Researcher: The target is a DUF3006 domain-containing protein from Eubacteriales.

Target sequence: MRGTVDRIENGIAVVETDDGMQEFAAVDGLCDGDVVEIADGVIVAIDRAEAEARRARMQARLDRMLKKKKT

Starting antibody Fv, numbered sequentially along each chain: VH: DVKLVESGGGLVKPGGSLKLSCAASGFTFSSYSMSWVRQTPEKRLEWVAIITRDGNNKYYSDSVKGRFTISRDNAKNTLYLQMSSLKSEDTAMYYCTRSLDEYGKKPRKKYWGQGTSVTVSS VL: DIQMTQSPASLSASVGETVTITCRASGNINSKLAWYQQKQGKSPQLLVYNANKLLDGVPSRFSGSGSGTQYSLKINSLQPEDFGSYYCQHHFSLPPTFGGGTKLEIK

This is the structural model for those sequences.
Amino acid sequence: MRGTVDRIENGIAVVETDDGMQEFAAVDGLCDGDVVEIADGVIVAIDRAEAEARRARMQARLDRMLKKKKT
Amino acid sequence: DVKLVESGGGLVKPGGSLKLSCAASGFTFSSYSMSWVRQTPEKRLEWVAIITRDGNNKYYSDSVKGRFTISRDNAKNTLYLQMSSLKSEDTAMYYCTRSLDEYGKKPRKKYWGQGTSVTVSS
Amino acid sequence: DIQMTQSPASLSASVGETVTITCRASGNINSKLAWYQQKQGKSPQLLVYNANKLLDGVPSRFSGSGSGTQYSLKINSLQPEDFGSYYCQHHFSLPPTFGGGTKLEIK
Repeated sequence: MRGTVDRIENGIAVVETDDGMQEFAAVDGLCDGDVVEIADGVIVAIDRAEAEARRARMQARLDRMLKKKKT
Repeated sequence: DVKLVESGGGLVKPGGSLKLSCAASGFTFSSYSMSWVRQTPEKRLEWVAIITRDGNNKYYSDSVKGRFTISRDNAKNTLYLQMSSLKSEDTAMYYCTRSLDEYGKKPRKKYWGQGTSVTVSS
Repeated sequence: DIQMTQSPASLSASVGETVTITCRASGNINSKLAWYQQKQGKSPQLLVYNANKLLDGVPSRFSGSGSGTQYSLKINSLQPEDFGSYYCQHHFSLPPTFGGGTKLEIK
């Protein structure tokens, strides 16, 4: 199962999944916005490349919006 | 139908090596993380190792770390456990299991094989 | 690592009775607890995940409860097919450790 970390509170990662928000034990180096792989209820991988790609797409959308506002 | 069939167990002397296989069918093998769980003669269940669906992340219990290697061949739909430096406390029935990570569209089921027996004895 | 303490180790009960098996975790597992049933000569079968979520096909006489470090499996109106061993396992962090098991024997 794949999900996106919404926030980390007191060692608990709140992750947005296809089944809604779910909680998992945070692992070392986990950050908000990270894409994670979950197996049997445990975070088993962090997909840094997908997290970076999502951030880049979001930044590109913002940049286009800001260009549109310049007259 | 999902099926997991373990093989490669047997009798081995302490310090010896053994490689277990788990043949998978009835599902897209490369879409699931896989694990080994063992059951001792005293009937205790012990988690052994897990490997991610792409094979890039592997985790081990402290009791087997450095002696066992989990691996998979997604082209052959096969999970492996290479065991080295075997000890008497490694005597157990070894099960392969598939992860539950198919939420939403299919019934949640945890699939286990029938097991393969490993006996470490002089 | 989180250790699971399961009790009782064995239990004898009659058909129609209600039994409760408990597991205590050495640290908070945030309701990430599974229950397994193992019948003689078979591999374990998952009954409950996330403390109280029954898998499809599990009879409603089974129920899981608990939070934090204390969890229970309750079997109402015990049936002959419920005979076997029961194990808890946390699935909160690695390693996902098992309890010691409970052997349920029908009188």

Modeller: All structures and effects here come from computation, not from experiment.

Researcher: The first variant takes heavy tyrosine 103 to serine, heavy lysine 105 to arginine, light lysine 32 to arginine and light proline 96 to phenylalanine. What happens?

Modeller: Heavy Tyr103 rests on target Met1, light Lys32 hydrogen-bonds to the target's Glu23 backbone, and the others lack steady contacts. The predicted effect is positive, making this the parent. Light Phe96 now lies against target Asp40 and Val42, plausibly adding buried surface, though no mutation is isolated. Light Arg32 keeps the bond, heavy Ser103 grazes target Asp19, and heavy Arg105 stays free. Light Asn30 loses its bond to Glu23.

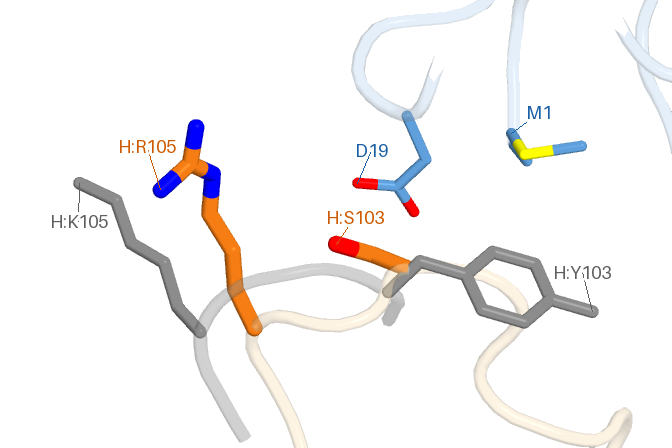
Heavy tyrosine 103 to serine and lysine 105 to arginine with target Met1 and Asp19; old side chains are gray, new ones orange and target residues blue. Each close-up shows one of several predicted models, with close polar atoms joined by dashes; a bond that most other predictions lack is treated as absent in the text.

Researcher: And heavy glutamate 102 to leucine?

Modeller: This CDR-H3 glutamate touches target Met1 and hydrogen-bonds to the backbone of the Asp40–Gly41 loop, despite Asp40's like charge. The mutation is expected to hurt badly. No reliable pose emerges, probably because leucine's side chain cannot accept hydrogen bonds.

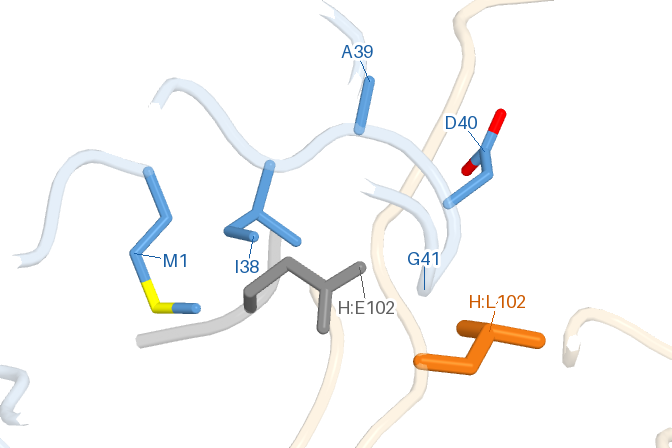
Heavy glutamate 102 to leucine, overlaid on the parent's pose, with target Met1, Asp40 and Gly41.

Researcher: What about heavy leucine 100 to isoleucine, light asparagine 30 to tyrosine and light serine 93 to glutamine?

Modeller: Heavy Leu100 bonds through its backbone to target Asp40. Light Asn30 brushes target Ile12 and Glu23, and light Ser93 brushes Ala25 and Val42. The modelled interaction gets stronger, and all three carry forward. Light Tyr30 settles against Ile12, a possible hydrophobic gain, while the other two keep their contacts.

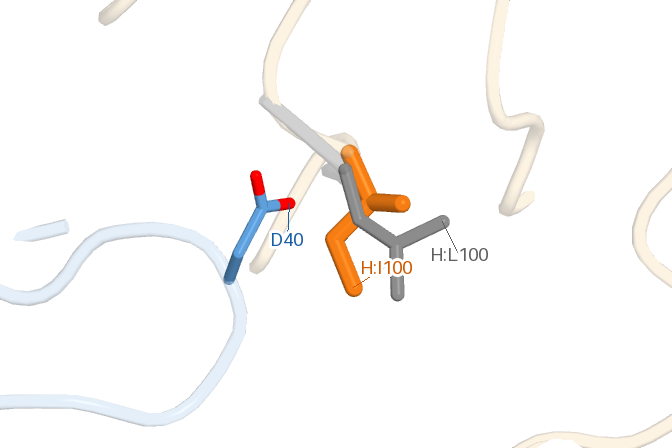
Heavy leucine 100 to isoleucine with target Asp40.

Researcher: Heavy tyrosine 59 to phenylalanine, with heavy serine 99 to threonine?

Modeller: Tyr59, in CDR-H2, leans on target Val44 and hydrogen-bonds to its backbone; Ser99 skims target Ala39 and Asp40. The pair is predicted to be strongly deleterious. Phe59 retains the packing but lacks the bonding hydroxyl, and Thr99 presses on Ala39 and Asp40. The pose shifts, costing heavy Glu102 its Asp40 bond and heavy Asn57 its contact with target Ala45. Either mutation could be responsible.

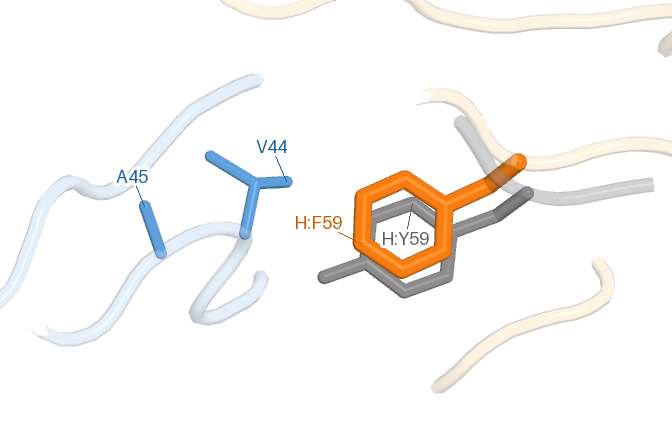
Heavy tyrosine 59 to phenylalanine with target Val44 and Ala45.

Researcher: Heavy aspartate 54 to glutamate, light arginine 32 to proline and light glutamine 93 to leucine?

Modeller: Heavy Asp54 has no stable partner, light Arg32 bonds to the target's Glu23 backbone, and light Gln93 grazes Ala25 and Val42. The predicted effect is sharply negative. The complex cannot be placed confidently. Proline is a suspect, since it cannot donate that bond and may distort CDR-L1.

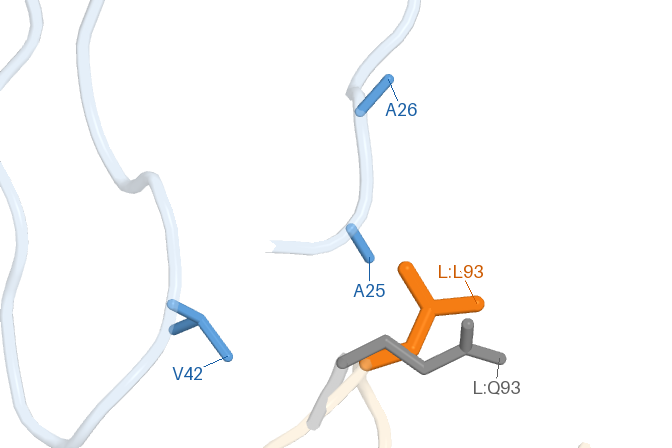
Light glutamine 93 to leucine, overlaid on the parent's pose, with target Ala25 and Val42.

Researcher: Suppose the heavy chain changes arginine 53 to proline, asparagine 57 to serine, serine 99 to threonine and isoleucine 100 to valine.

Modeller: Arg53 forms a salt bridge with target Glu37, near the like-charged Arg2. Asn57 meets target Ala45, Ser99 skims Ala39 and Asp40, and Ile100's backbone bonds to Asp40. This set is predicted to be very harmful. It yields no dependable pose; losing the salt bridge and constraining CDR-H2 may contribute.

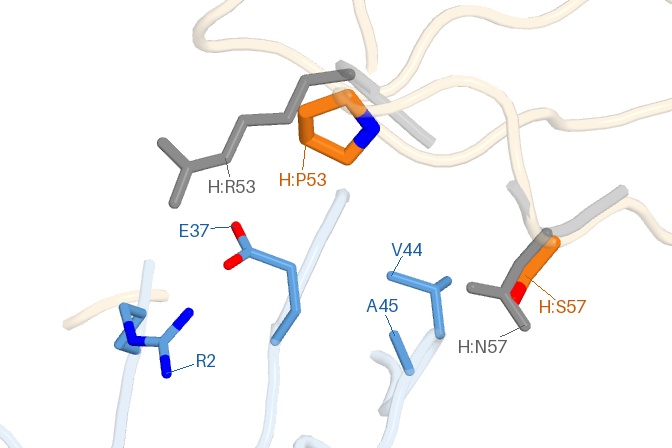
Heavy arginine 53 to proline and asparagine 57 to serine, overlaid on the parent's pose, with target Arg2, Glu37 and Ala45.

Researcher: How about heavy serine 99 to threonine, heavy serine 103 to alanine, light arginine 32 to histidine and light tyrosine 49 to aspartate?

Modeller: The serines lightly touch target Ala39, Asp40 and Asp19. Light Arg32 and framework Tyr49 bond to the target backbone at Glu23 and Gly41, respectively. The modelled interaction gets weaker. The antibody docks differently, perhaps because both bonds vanish: heavy Thr99 meets target Leu62, light His32 grazes target Arg61, and the others lack steady partners.

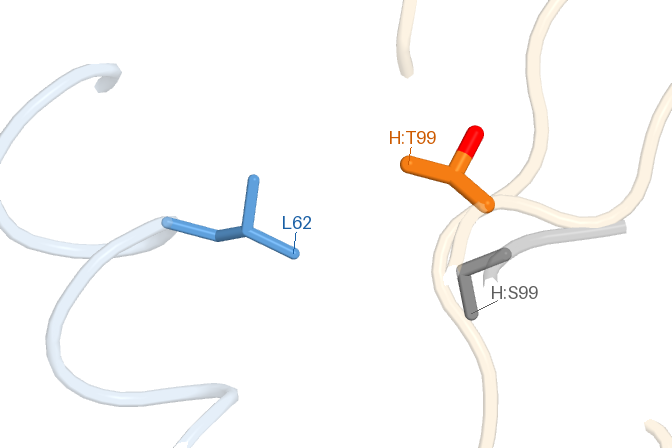
Heavy serine 99 to threonine with target Leu62, the parent overlaid on the new pose.

Researcher: And heavy serine 33 to threonine, tyrosine 59 to asparagine, serine 99 to aspartate and serine 103 to leucine?

Modeller: Heavy Tyr59 holds target Val44, while the serines skim target Ala39, Asp40 and Asp19. These are expected to hurt considerably. No convincing pose results. Asparagine may be too short to replace tyrosine, and heavy Asp99 would put negative charge beside Asp40.

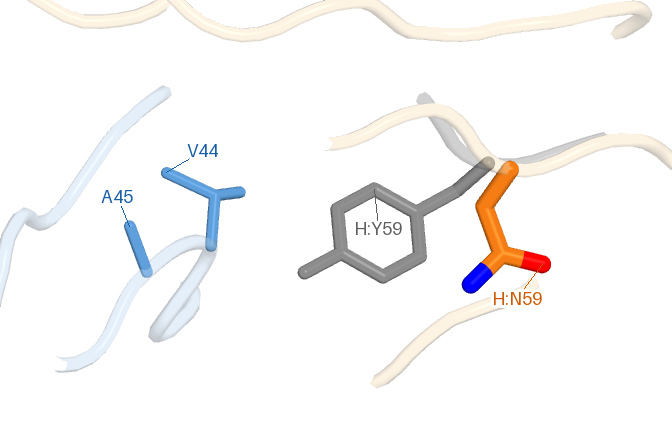
Heavy tyrosine 59 to asparagine, overlaid on the parent's pose, with target Val44 and Ala45.

Researcher: Heavy asparagine 57 to glutamine, glutamate 102 to proline and serine 103 to tyrosine, plus light phenylalanine 92 to tyrosine?

Modeller: Heavy Asn57 meets target Ala45, and heavy Ser103 grazes Asp19. Heavy Glu102 touches target Met1 and Ile38 and bonds to the Asp40 loop; light Phe92 covers target Ile12 and Ala25. The combination is predicted to be highly deleterious. Its placement is uncertain, and losing the glutamate's bonds could suffice to explain that.

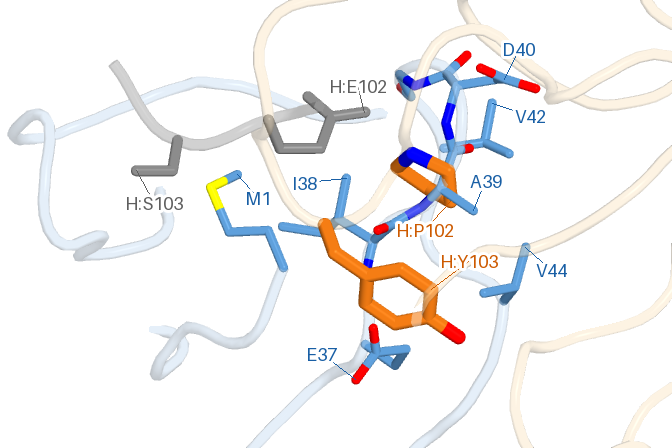
Heavy glutamate 102 to proline and serine 103 to tyrosine, overlaid on the parent's pose, with target Met1 and Glu37 through Val42.

Researcher: Heavy glutamate 102 to leucine alongside light tyrosine 30 to asparagine?

Modeller: The glutamate grips the target's Asp40 loop, and the tyrosine rests on target Ile12. The modelled interaction gets much weaker. There is no trustworthy pose, as with heavy Leu102 earlier, so the light mutation's share is unclear.

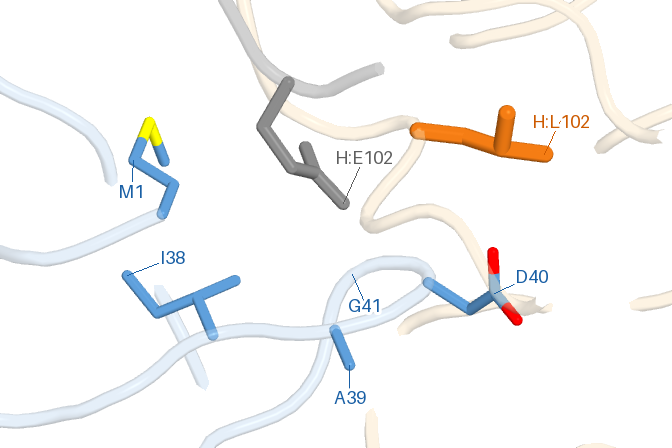
Heavy glutamate 102 to leucine, overlaid on the parent's pose, with target Met1 and Ile38 through Gly41.

Researcher: And heavy glutamate 102 to leucine alone, on this parent?

Modeller: It replaces the same contacts with target Met1, Ile38, Asp40 and Gly41. The predicted effect is strongly negative. The pose is again unresolved with light Tyr30 retained, suggesting that hydrophobic bulk cannot substitute for those hydrogen bonds.

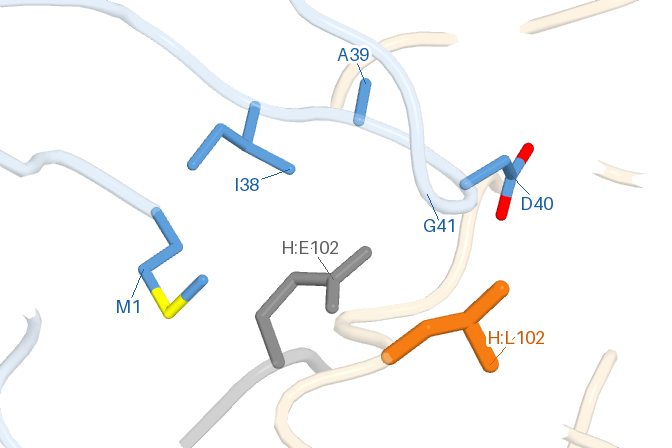
Heavy glutamate 102 to leucine, overlaid on the parent's pose, with target Ile38, Asp40 and Gly41.

Researcher: Heavy proline 107 to tyrosine?

Modeller: This CDR-H3 proline makes no lasting target contact. The mutation is predicted to be helpful and joins the parent. Tyrosine makes none either, and light Tyr49 loses its bond to target Gly41, so the contacts don't explain the gain.

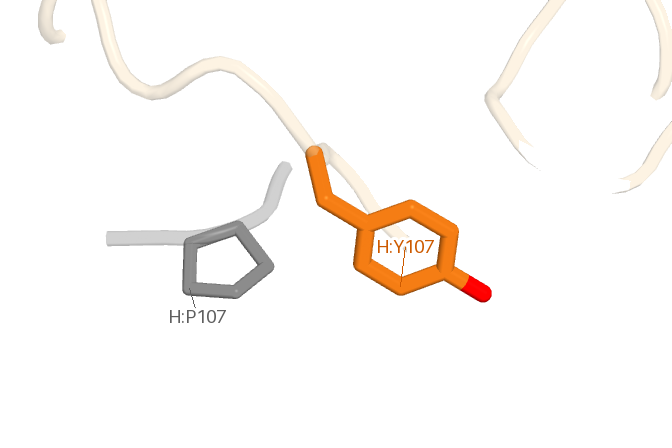
Heavy proline 107 to tyrosine, with no target residue close enough to draw.

Researcher: Light tyrosine 30 to histidine and phenylalanine 92 to tryptophan?

Modeller: Both original rings lie on target Ile12, and Phe92 also covers Ala25. The pair is predicted to be beneficial and becomes the parent. Light Trp92 additionally reaches target Phe24, while light His30 only brushes Ile12. The broader ring probably covers this hydrophobic patch better, though the mutations aren't separated.

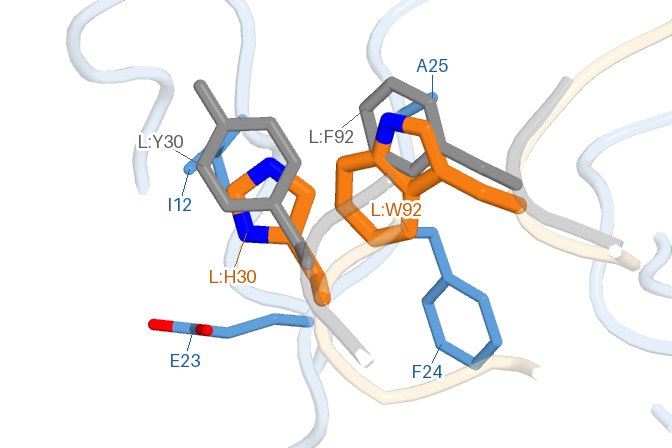
Light phenylalanine 92 to tryptophan and tyrosine 30 to histidine with target Ile12, Phe24 and Ala25.

Researcher: Heavy serine 35 to threonine, isoleucine 50 to phenylalanine and asparagine 57 to leucine, with light tyrosine 49 to methionine?

Modeller: Heavy Ser35 and light Tyr49 graze the target's Asp40 loop. Heavy Ile50 skims that loop and target Val44, and heavy Asn57 meets Ala45. The variant is expected to hurt greatly. Heavy Thr35 and Leu57 keep their contacts, while light Met49 disengages. Heavy Phe50 presses on target Ala39 and Val44, possibly crowding heavy Tyr59, which stops packing on Val44. Heavy Gly104 also loses its backbone bond to target Asp19.

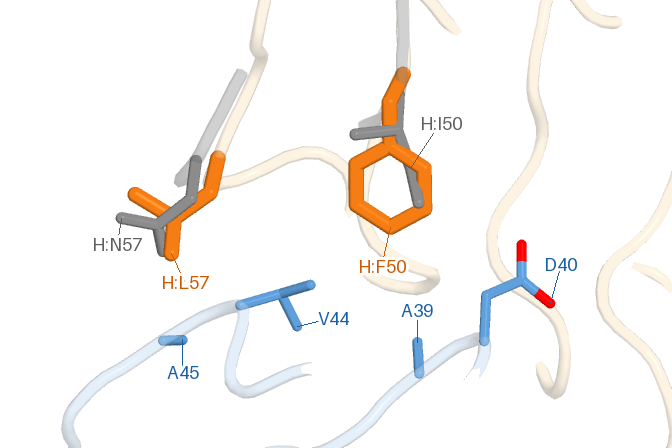
Heavy isoleucine 50 to phenylalanine and asparagine 57 to leucine with target Ala39, Val44 and Ala45.

Researcher: Heavy glutamate 102 to proline, light histidine 30 to asparagine and light tryptophan 92 to tyrosine?

Modeller: Heavy Glu102 holds target Met1 and the Asp40 loop, light His30 brushes target Ile12, and light Trp92 spans Ile12, Phe24 and Ala25. The modelled interaction gets far weaker. Heavy Pro102 keeps only Met1, light Tyr92 misses Phe24, and light Asn30 still brushes Ile12. Heavy Gly104's bond to Asp19 disappears too. Lost bonding and reduced coverage may both matter.

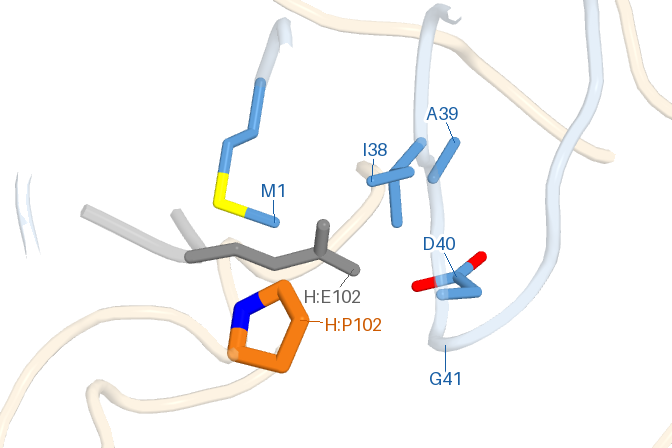
Heavy glutamate 102 to proline with target Met1, Asp40 and Gly41.

Researcher: Which design is best overall?

Modeller: The current parent, with a confident modelled interface and a predicted interaction far stronger than at the start. It carries heavy Ile100, Ser103, Arg105 and Tyr107, and light His30, Arg32, Trp92, Gln93 and Phe96.

Its sequence: VH: DVKLVESGGGLVKPGGSLKLSCAASGFTFSSYSMSWVRQTPEKRLEWVAIITRDGNNKYYSDSVKGRFTISRDNAKNTLYLQMSSLKSEDTAMYYCTRSIDESGRKYRKKYWGQGTSVTVSS VL: DIQMTQSPASLSASVGETVTITCRASGNIHSRLAWYQQKQGKSPQLLVYNANKLLDGVPSRFSGSGSGTQYSLKINSLQPEDFGSYYCQHHWQLPFTFGGGTKLEIK

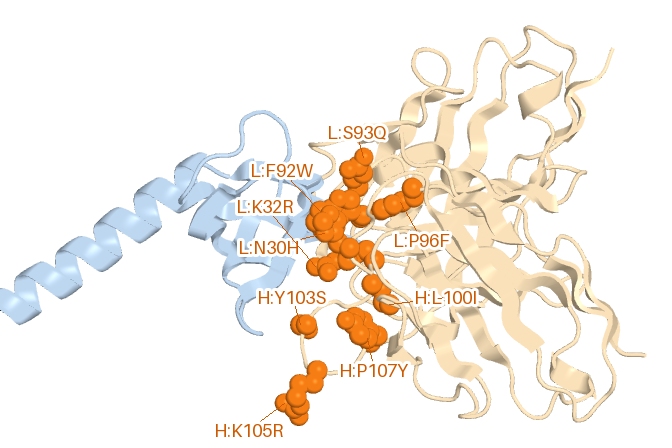
The final complex, with the target pale blue, the antibody pale orange and side chains that differ from the start as orange spheres.

Researcher: What does this target want from a binder?

Modeller: The predictions favor hydrogen bonds to its exposed backbone: heavy Glu102 to Asp40 and Gly41, heavy Tyr59 to Val44, and light Arg32 to Glu23. Positive side chains at heavy 53 and 110 pair with target Glu37 and Asp40. Large hydrophobic residues suit CDR-L3, with light Trp92 over target Ile12, Phe24 and Ala25, and light Leu94 and Phe96 against Val42.

Above all, the predictions argue against replacing heavy Glu102 with a nonpolar residue. With less certainty, because those mutations come in groups, they disfavor removing heavy Tyr59's hydroxyl, enlarging heavy Ser99 or Ile50, and putting proline at heavy 53 or light 32.